# Substitutions in a minibinder against a DNA polymerase beta domain protein

The target was a DNA polymerase beta domain protein region from *Aminomonas paucivorans*. Its site was largely nonpolar, formed by residues near the N-terminus, a short stretch of loop, and a helix end running into another loop.

Target sequence: MTGGALDGVASEGVIRGILEEVLKGSPVRVWLFGSRARGDARPLSDWDLFLQMPEGGAVPPDLLARLAEALEASVVPCFVDLVDGARASEGLREKVRKEGLLWRDW

Starting binder, 74 residues: SSIYYNILYASQRYYLENPEAYSRRHKRRLVEVTRRAIRRLAEEEDPAIAAEFDRLDDDDAVIEFAFRYFERLQ

Modelled complex:
């Protein structure tokens, strides 16, 4: 396997570090899903993240904004799509259940 | 840090080898990230390079300049 120049390992480290810093002390579970979770991402594929609060609650809007700002300000070359699990369709929830990789627990 | 350098260098190289793979949105992101990173690093270590970089007004020139700059830093 010769991953492209953008195989995502360094970007994953940056994204996960931002998640840890911004979400510190928050009860937000994070799942990676989509092509990067399946292992079939292309070099410019998005990073798809599913955010989950306990008991189906909505992620606080100011927390989502802070996370989006930190990711935008980072060196990560691809786009990071943040999905609030409380607003996700059942189809998307099923997709995360089938292919999701747990990045951050409660 | 070397992680940030590796991401930038790999991104710039990939663009230069595969410009047709980039949408306008992806290219804008690459240029934005490149300008921010070069400005911060060069201002701390080499203000003359930062000044030269800031005068570039062509996006491909920005990417090529940054690629050569990071190549020297290895």
């Amino acid at each position: 396997m010769t991953g492209g120049a953008l195989d995502g390992v360094a970007s994953e480290g940056v994204i996960r570090g931002i998640l840890e810093e911004v979400l510190k002390g928050s009860p937000v579970r994070v799942w990676l899903f989509g092509s990067r979770a399946r292992g079939d991402a292309r070099p410019l594929s998005d990073w798809d993240l599913f955010l989950q609060m306990p008991e189906g609650g909505a992620v606080p809007p100011d927390l989502l904004a802070r996370l989006a700002e930190a990711l935008e300000a980072s060196v990560v070359p691809c786009f990071v799509d943040l999905v609030d699990g409380a607003r996700a369709s059942e189809g998307l929830r099923e997709k995360v259940r089938k292919e999701g990789l747990l990045w951050r627990d409660w | 840090s070397s992680i940030y350098y590796n991401i930038l260098y790999a991104s710039q190289r990939y663009y230069l080898e595969n410009p047709e793979a980039y949408s306008r949105r992806h290219k804008r992101r690459l240029v934005e990230v490149t300008r921010r990173a070069i400005r911060r690093l060069a201002e701390e270590e080499d203000p003359a390079i930062a000044a030269e970089f800031d005068r570039l007004d062509d996006d491909d020139a920005v990417i090529e300049f940054a690629f050569r700059y990071f190549e020297r830093l290895q």

The binder's first two helices and their connecting loop faced the target. Each mutant was built on the best design so far, called the reference. All structures and outcomes here were computed from models of the interface, not measured.

## Mutant 1

Predicted affinity after Tyr4→Pro + Leu8→Phe fell sharply. In helix 1, Tyr4 had rested against target Val75, whereas proline made no lasting contact. Phe8 met Val75 more fully than leucine had, but binder Ile7 slipped off it and binder His26 lost its hydrogen bond to the target Leu44 backbone. Proline may have disturbed the helix, though neither substitution was tested alone.

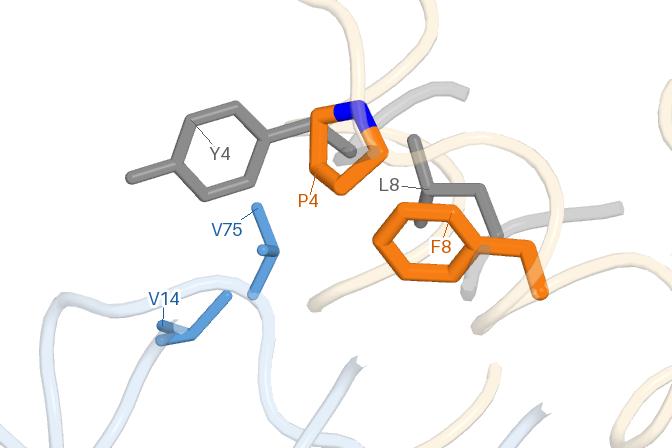
Tyr4→Pro + Leu8→Phe near target Val14 and Val75, with old side chains gray, new ones orange and target residues blue. Throughout, dashed lines are the polar contacts of just the one model drawn; a bond that most other predictions lack is treated as absent in the text.

## Mutant 2

Within the binder, Ser11→Met + Arg29→Asp greatly decreased predicted affinity, leaving no reliably placed complex. Binder Ser11, in helix 1, had grazed target Leu6 and Pro77. Arg29, in helix 2, had hydrogen-bonded to the backbone of target Leu71, Glu72, Ser74 and Val76 and formed a salt bridge with Glu72. Aspartate cannot donate those bonds and would probably repel Glu72.

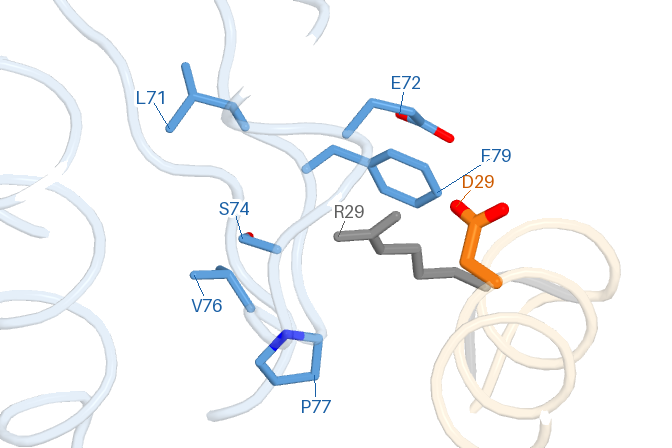
Arg29→Asp overlaid on the reference pose, with target Leu71, Glu72, Ser74 and Val76.

## Mutant 3

Modelled binding with Ile3→Leu + Tyr4→His + Arg25→Phe + Arg29→Phe worsened severely, and the binder's position became uncertain. In helix 1, Ile3 had only brushed target Ala10 and Val14, while Tyr4 covered Val75. Both helix 2 arginines had leaned on target Phe79. Aromatic rings might preserve that packing, but could not replace Arg29's hydrogen bonds.

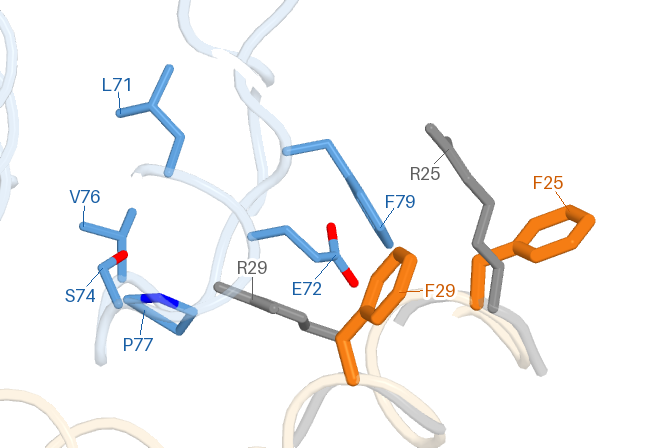
Arg25→Phe + Arg29→Phe overlaid on the reference pose, with target Glu72, Pro77 and Phe79.

## Mutant 4

The binder carrying Ile7→Lys + Arg25→Gln was predicted to fall far short of the reference, with no dependable docking. Ile7 had nestled among target Ala10, Val75 and Pro77, a nonpolar setting where a charge would probably be costly. Shortening Arg25 may also have sacrificed its contact with target Phe79.

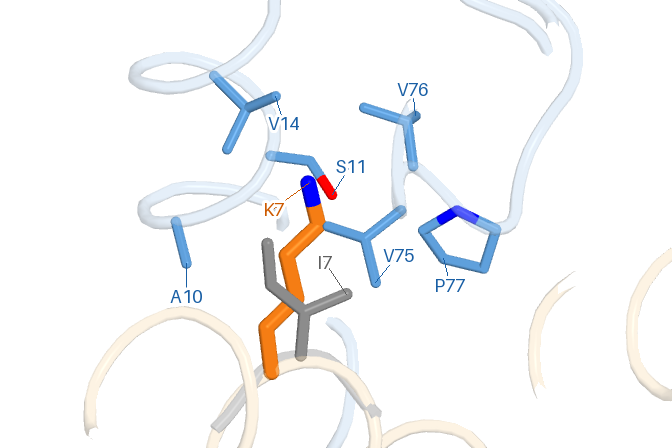
Ile7→Lys overlaid on the reference pose, with target Ala10, Val75 and Pro77.

## Mutant 5

Predicted affinity after Tyr5→Ala + Leu8→Val + Ser11→Ala + Tyr22→Phe improved, and this mutant became the reference. In helix 1, Val8 now packed against target Val75 and Ala11 against target Leu6 and Pro77, where their predecessors had made only glancing contact. Loop residue Phe22 still lay on target Leu44, and position 5 remained off the interface.

Binder Val33 picked up target Pro77 and Arg36 reached Val75, although Ile7 lost Val75 and His26 lost its backbone hydrogen bond. A closer nonpolar fit plausibly explained the gain, but no single substitution could be credited.

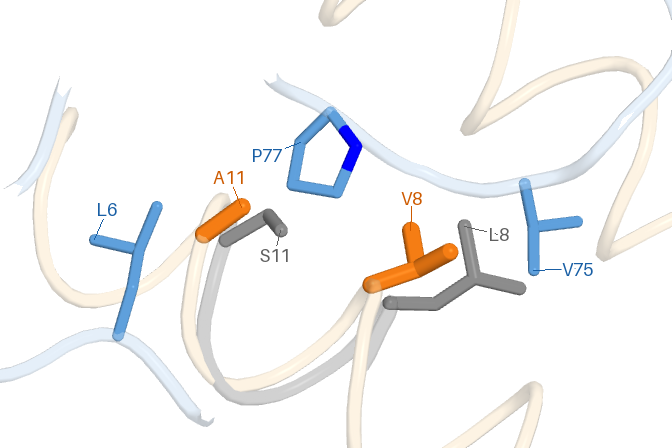
Ser11→Ala + Leu8→Val beside target Leu6, Val75 and Pro77.

## Mutant 6

Within the binder, Tyr4→Asp + Arg36→Ile increased predicted affinity, and both were carried into the new reference. Asp4 still touched target Val75. In helix 2, Ile36 gave up arginine's hydrogen bonds to the backbone of target Glu72, Ala73 and Ser74 while keeping the packing on Ala73 and Val75. A compact hydrocarbon may suit that surface better, and aspartate often stabilizes the start of a helix, so either could have contributed.

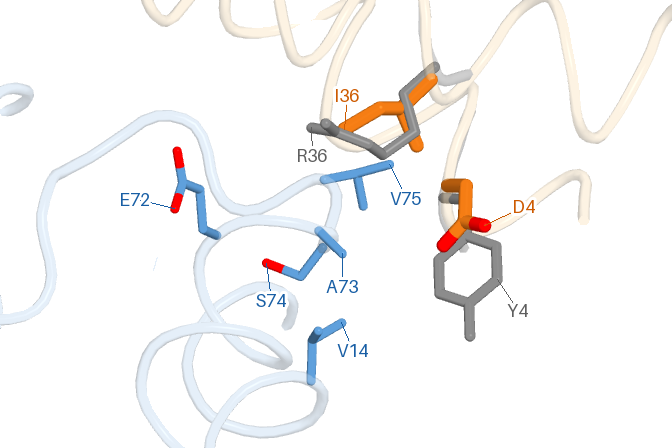
Arg36→Ile + Tyr4→Asp with target Val14 and Glu72 through Val75.

## Mutant 7

Computed binding with Asp4→Lys + Ala21→Leu + Phe22→Asp + Glu32→Met worsened greatly. Lys4 kept target Val75, and Met32, in helix 2, replaced a like-charge encounter with target Glu72 by packing. In the loop, however, Leu21 merely skimmed target Arg42 and Asp22 abandoned target Leu44.

Binder Arg25 gained a salt bridge to target Asp46, but His26 left target Phe79, and Arg29 and Arg40 lost backbone bonds to target Leu71 and Ala73, respectively. Uncovering Leu44 may have unsettled the wider interface.

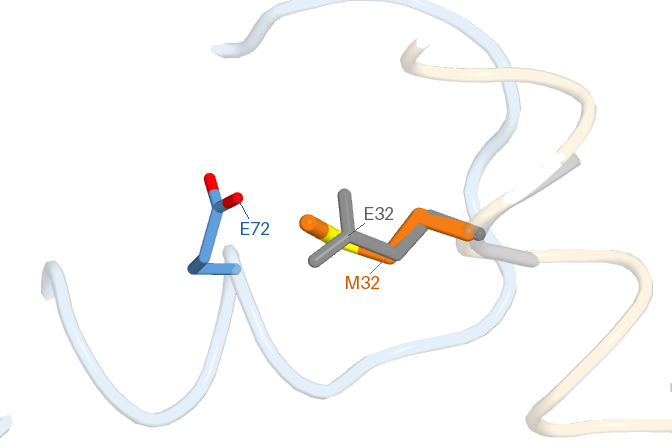
Glu32→Met beside target Glu72.

## Mutant 8

The binder carrying Val8→Arg + Arg13→His + Ala21→Leu + Arg25→Asp did much worse than the reference in predicted binding and could not be placed reliably. Arg13, in helix 1, had no regular target partner, and Ala21 had just brushed target Leu44. The likelier problems were a bulky charge where Val8 had met target Val75 and a short acid where Arg25 had met Phe79.

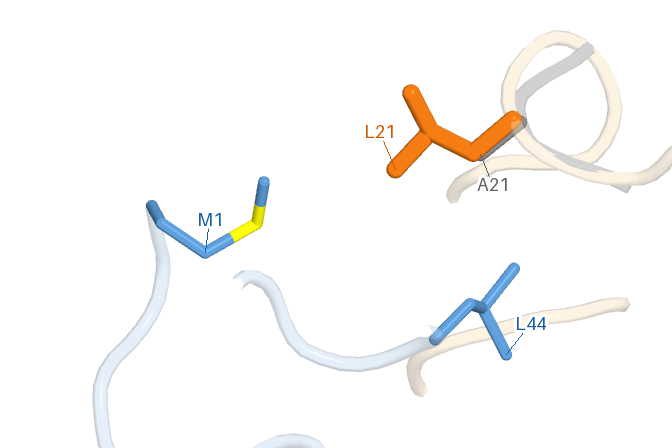
Ala21→Leu overlaid on the reference pose, with target Met1 and Leu44.

## Mutant 9

Predicted affinity after Asp4→Glu + Tyr14→Gln + Arg29→Leu + Ala37→Val dropped steeply, with no convincing binding mode. Asp4 and, more lightly, helix 2's Ala37 had touched target Val75. Tyr14, in helix 1, had spanned target Leu6, Pro43 and Leu44, which glutamine would probably cover less well. Leucine at position 29 offered nonpolar bulk but no side-chain hydrogen bonds.

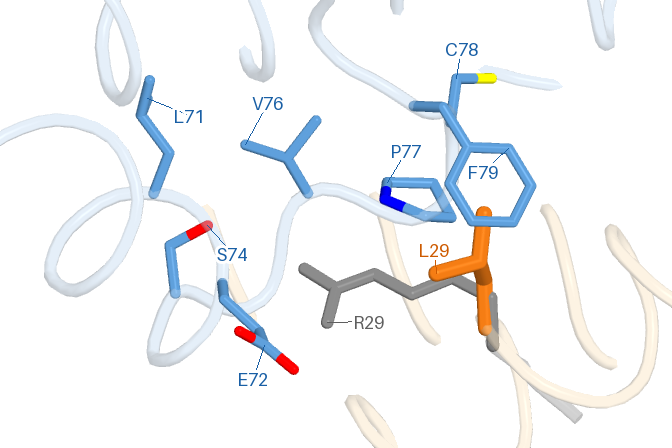
Arg29→Leu overlaid on the reference pose, with target Leu71, Glu72, Ser74 and Val76.

## Mutant 10

Within the binder, Tyr14→Asp + Arg25→Val + Arg29→Glu + Ala37→Gln sharply decreased predicted affinity, and the docking was unresolved. The ring over target Leu6, Pro43 and Leu44 was gone, as were both arginines on target Phe79, while Gln37 added bulk near target Val75. Glutamate at position 29 would probably be repelled by the backbone carbonyls that suited arginine.

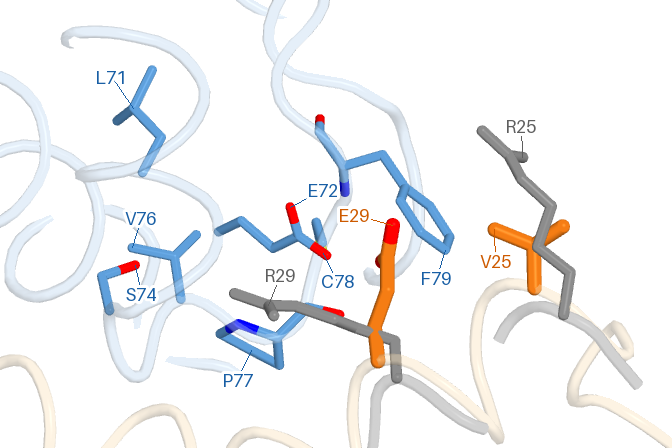
Arg29→Glu + Arg25→Val overlaid on the reference pose, with target Glu72, Val76 and Phe79.

## Mutant 11

Modelled binding with Ala10→Asn + Arg40→Glu held about steady, and the reference was kept. Binder position 10, in helix 1, grazed target Ala5 both before and after. In helix 2, Glu40 lost arginine's hydrogen bond to the target Ala73 backbone and only skimmed Val75, suggesting that this peripheral bond mattered little.

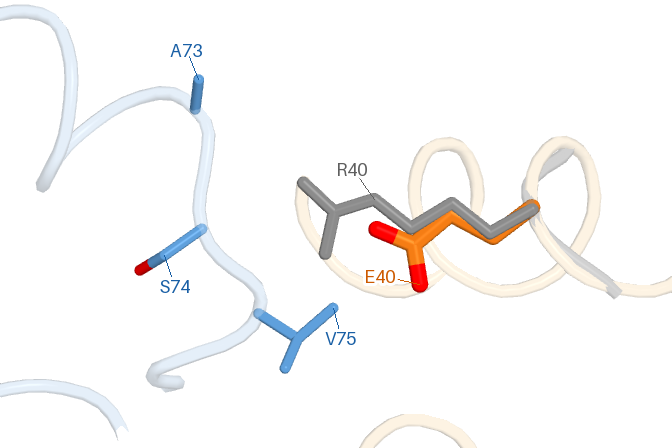
Arg40→Glu near target Ala73, Ser74 and Val75.

## Mutant 12

The binder carrying Asp4→Tyr + Phe22→Tyr + His26→Gln + Ile36→Arg was predicted to bind far less well than the reference. Tyr4 and Tyr22 retained target Val75 and Leu44, respectively. In helix 2, Gln26 traded histidine's packing on target Leu44 and Phe79 for a hydrogen bond to the Leu44 backbone. Arg36 bonded to the target Glu72 and Ser74 backbone but left Val75.

Binder Val8 also lost target Val75, and Tyr14 moved from target Leu6 and Leu44 to Gly4. The new hydrogen bonds apparently did not repay the lost packing.

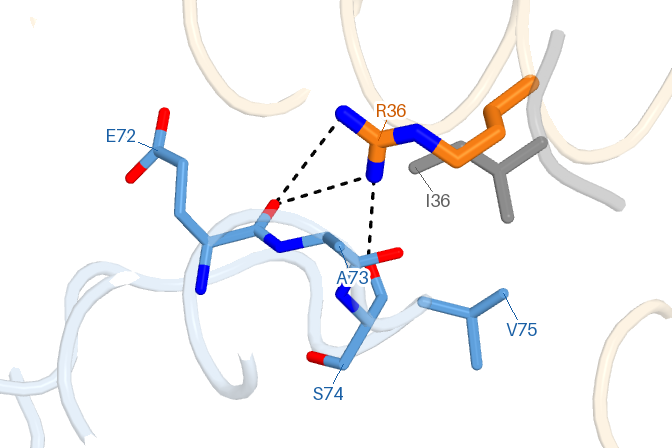
Ile36→Arg beside target Glu72 through Val75.

## Mutant 13

Predicted affinity after Asp4→Tyr + Ala10→Asn + His26→Arg + Ile36→Arg was reduced. Tyr4 reached target Val14 as well as Val75, and Asn10 remained marginal. Arg26 kept target Leu44 but lost Phe79, while Arg36 again exchanged target Val75 for backbone bonding, here to Glu72. Those two packing losses, shared with mutant 12, may have outweighed the additions.

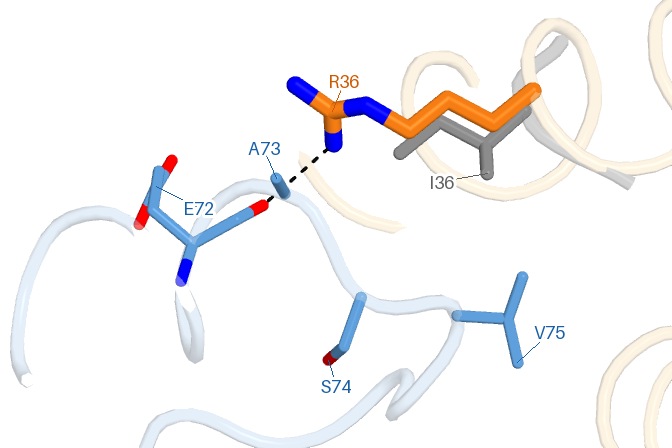
Ile36→Arg with target Glu72, Ala73, Ser74 and Val75.

## Mutant 14

Within the binder, Ala10→Asn + Asn18→His left predicted affinity essentially unaltered, and neither was retained. Asn10 settled against target Ala5, which alanine had only grazed, and loop position 18 stayed clear of the target. Both appeared to lie outside the core of the interface.

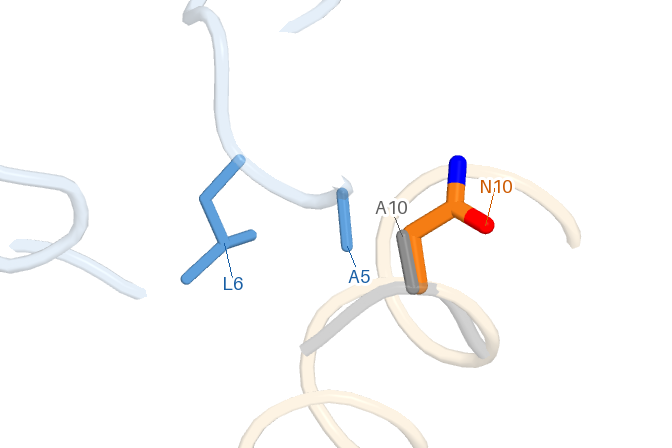
Ala10→Asn near target Ala5 and Leu6.

## Mutant 15

Computed binding with Arg13→Gly + Phe22→Val + Arg29→Ile + Val33→Thr worsened drastically, and no trustworthy complex emerged. Ile29 could not make arginine's backbone bonds. Val22 offered less surface to target Leu44, and Thr33 put a hydroxyl where valine in helix 2 had met target Val75 and Pro77. Gly13 removed no steady contact but may have loosened helix 1.

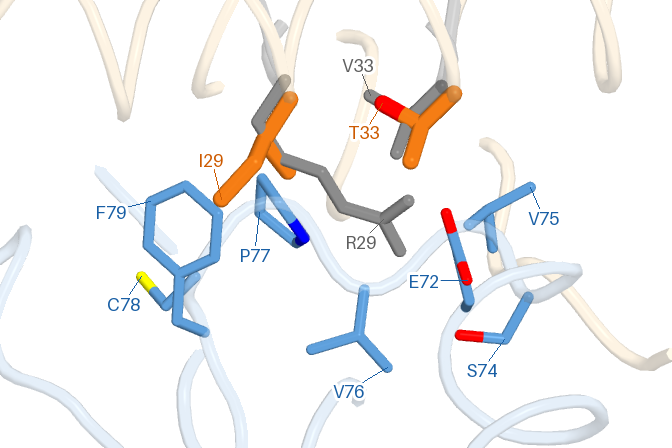
Arg29→Ile + Val33→Thr overlaid on the reference pose, with target Glu72, Val75, Pro77 and Phe79.

## Mutant 16

The binder carrying Asp4→Leu + Ile7→Val + Ala10→Asn + Arg29→Asn lagged far behind the reference in predicted binding, its placement again uncertain. Asn10 had been tolerated before, and leucine could in principle follow Asp4 onto target Val75. Val7 offered less bulk to target Ala10, Val75 and Pro77. Asn29 could donate hydrogen bonds but was probably too short to span the backbone that arginine had held.

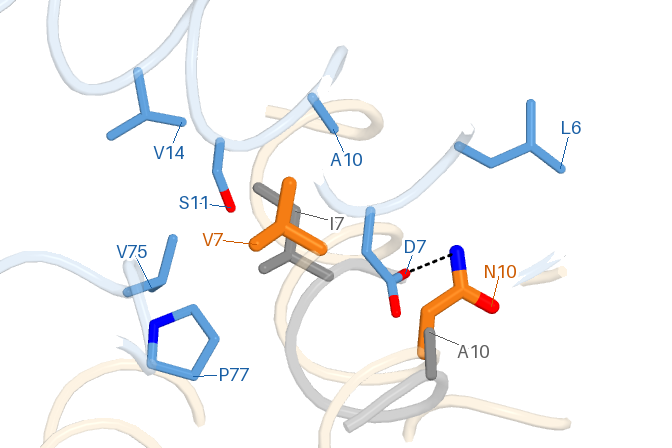
Ile7→Val + Ala10→Asn overlaid on the reference pose, with target Leu6, Ala10, Val75 and Pro77.

## What the target wants

The best design was mutant 6, which had a confidently modelled interface and better predicted binding than the start. It carried Tyr4→Asp + Tyr5→Ala + Leu8→Val + Ser11→Ala + Tyr22→Phe + Arg36→Ile.

Final sequence: SSIDANIVYAAQRYYLENPEAFSRRHKRRLVEVTRIAIRRLAEEEDPAIAAEFDRLDDDDAVIEFAFRYFERLQ

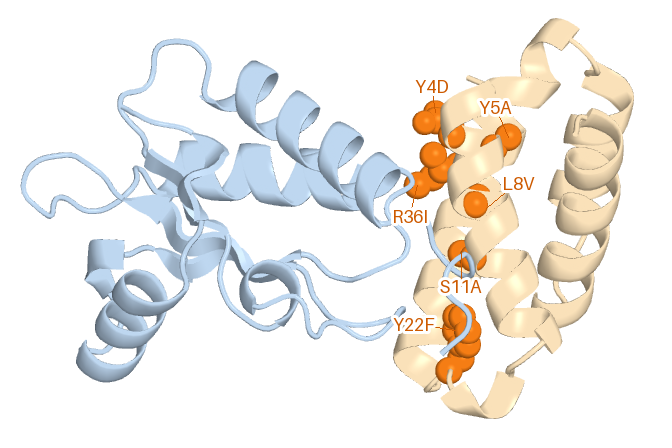
The final complex, with the target pale blue, the binder pale orange and side chains that differ from the start as orange spheres.

The predictions favored arginine at binder position 29, hydrogen-bonding to the backbone of target Leu71, Glu72, Ser74 and Val76. Every mutant that replaced it lost a well-defined pose, although each carried other substitutions too.

Around that anchor they favored compact nonpolar side chains, with binder Ile7, Val8, Ala11, Val33 and Ile36 covering target Val75, Pro77 and their neighbors. Rings suited the patch around target Leu44, supplied by binder Tyr14, Phe22 and His26, with His26 and the long Arg25 also lying on target Phe79. Binder position 4 did well with aspartate, while 10, 18 and 40 tolerated the changes tried.

With substitutions always grouped, individual effects remained inferences. On that basis, the predictions argued against replacing Arg29, placing charges at binder positions 7, 8, 14 or 22, shortening Arg25, or trading packing at 26 and 36 for additional hydrogen bonds.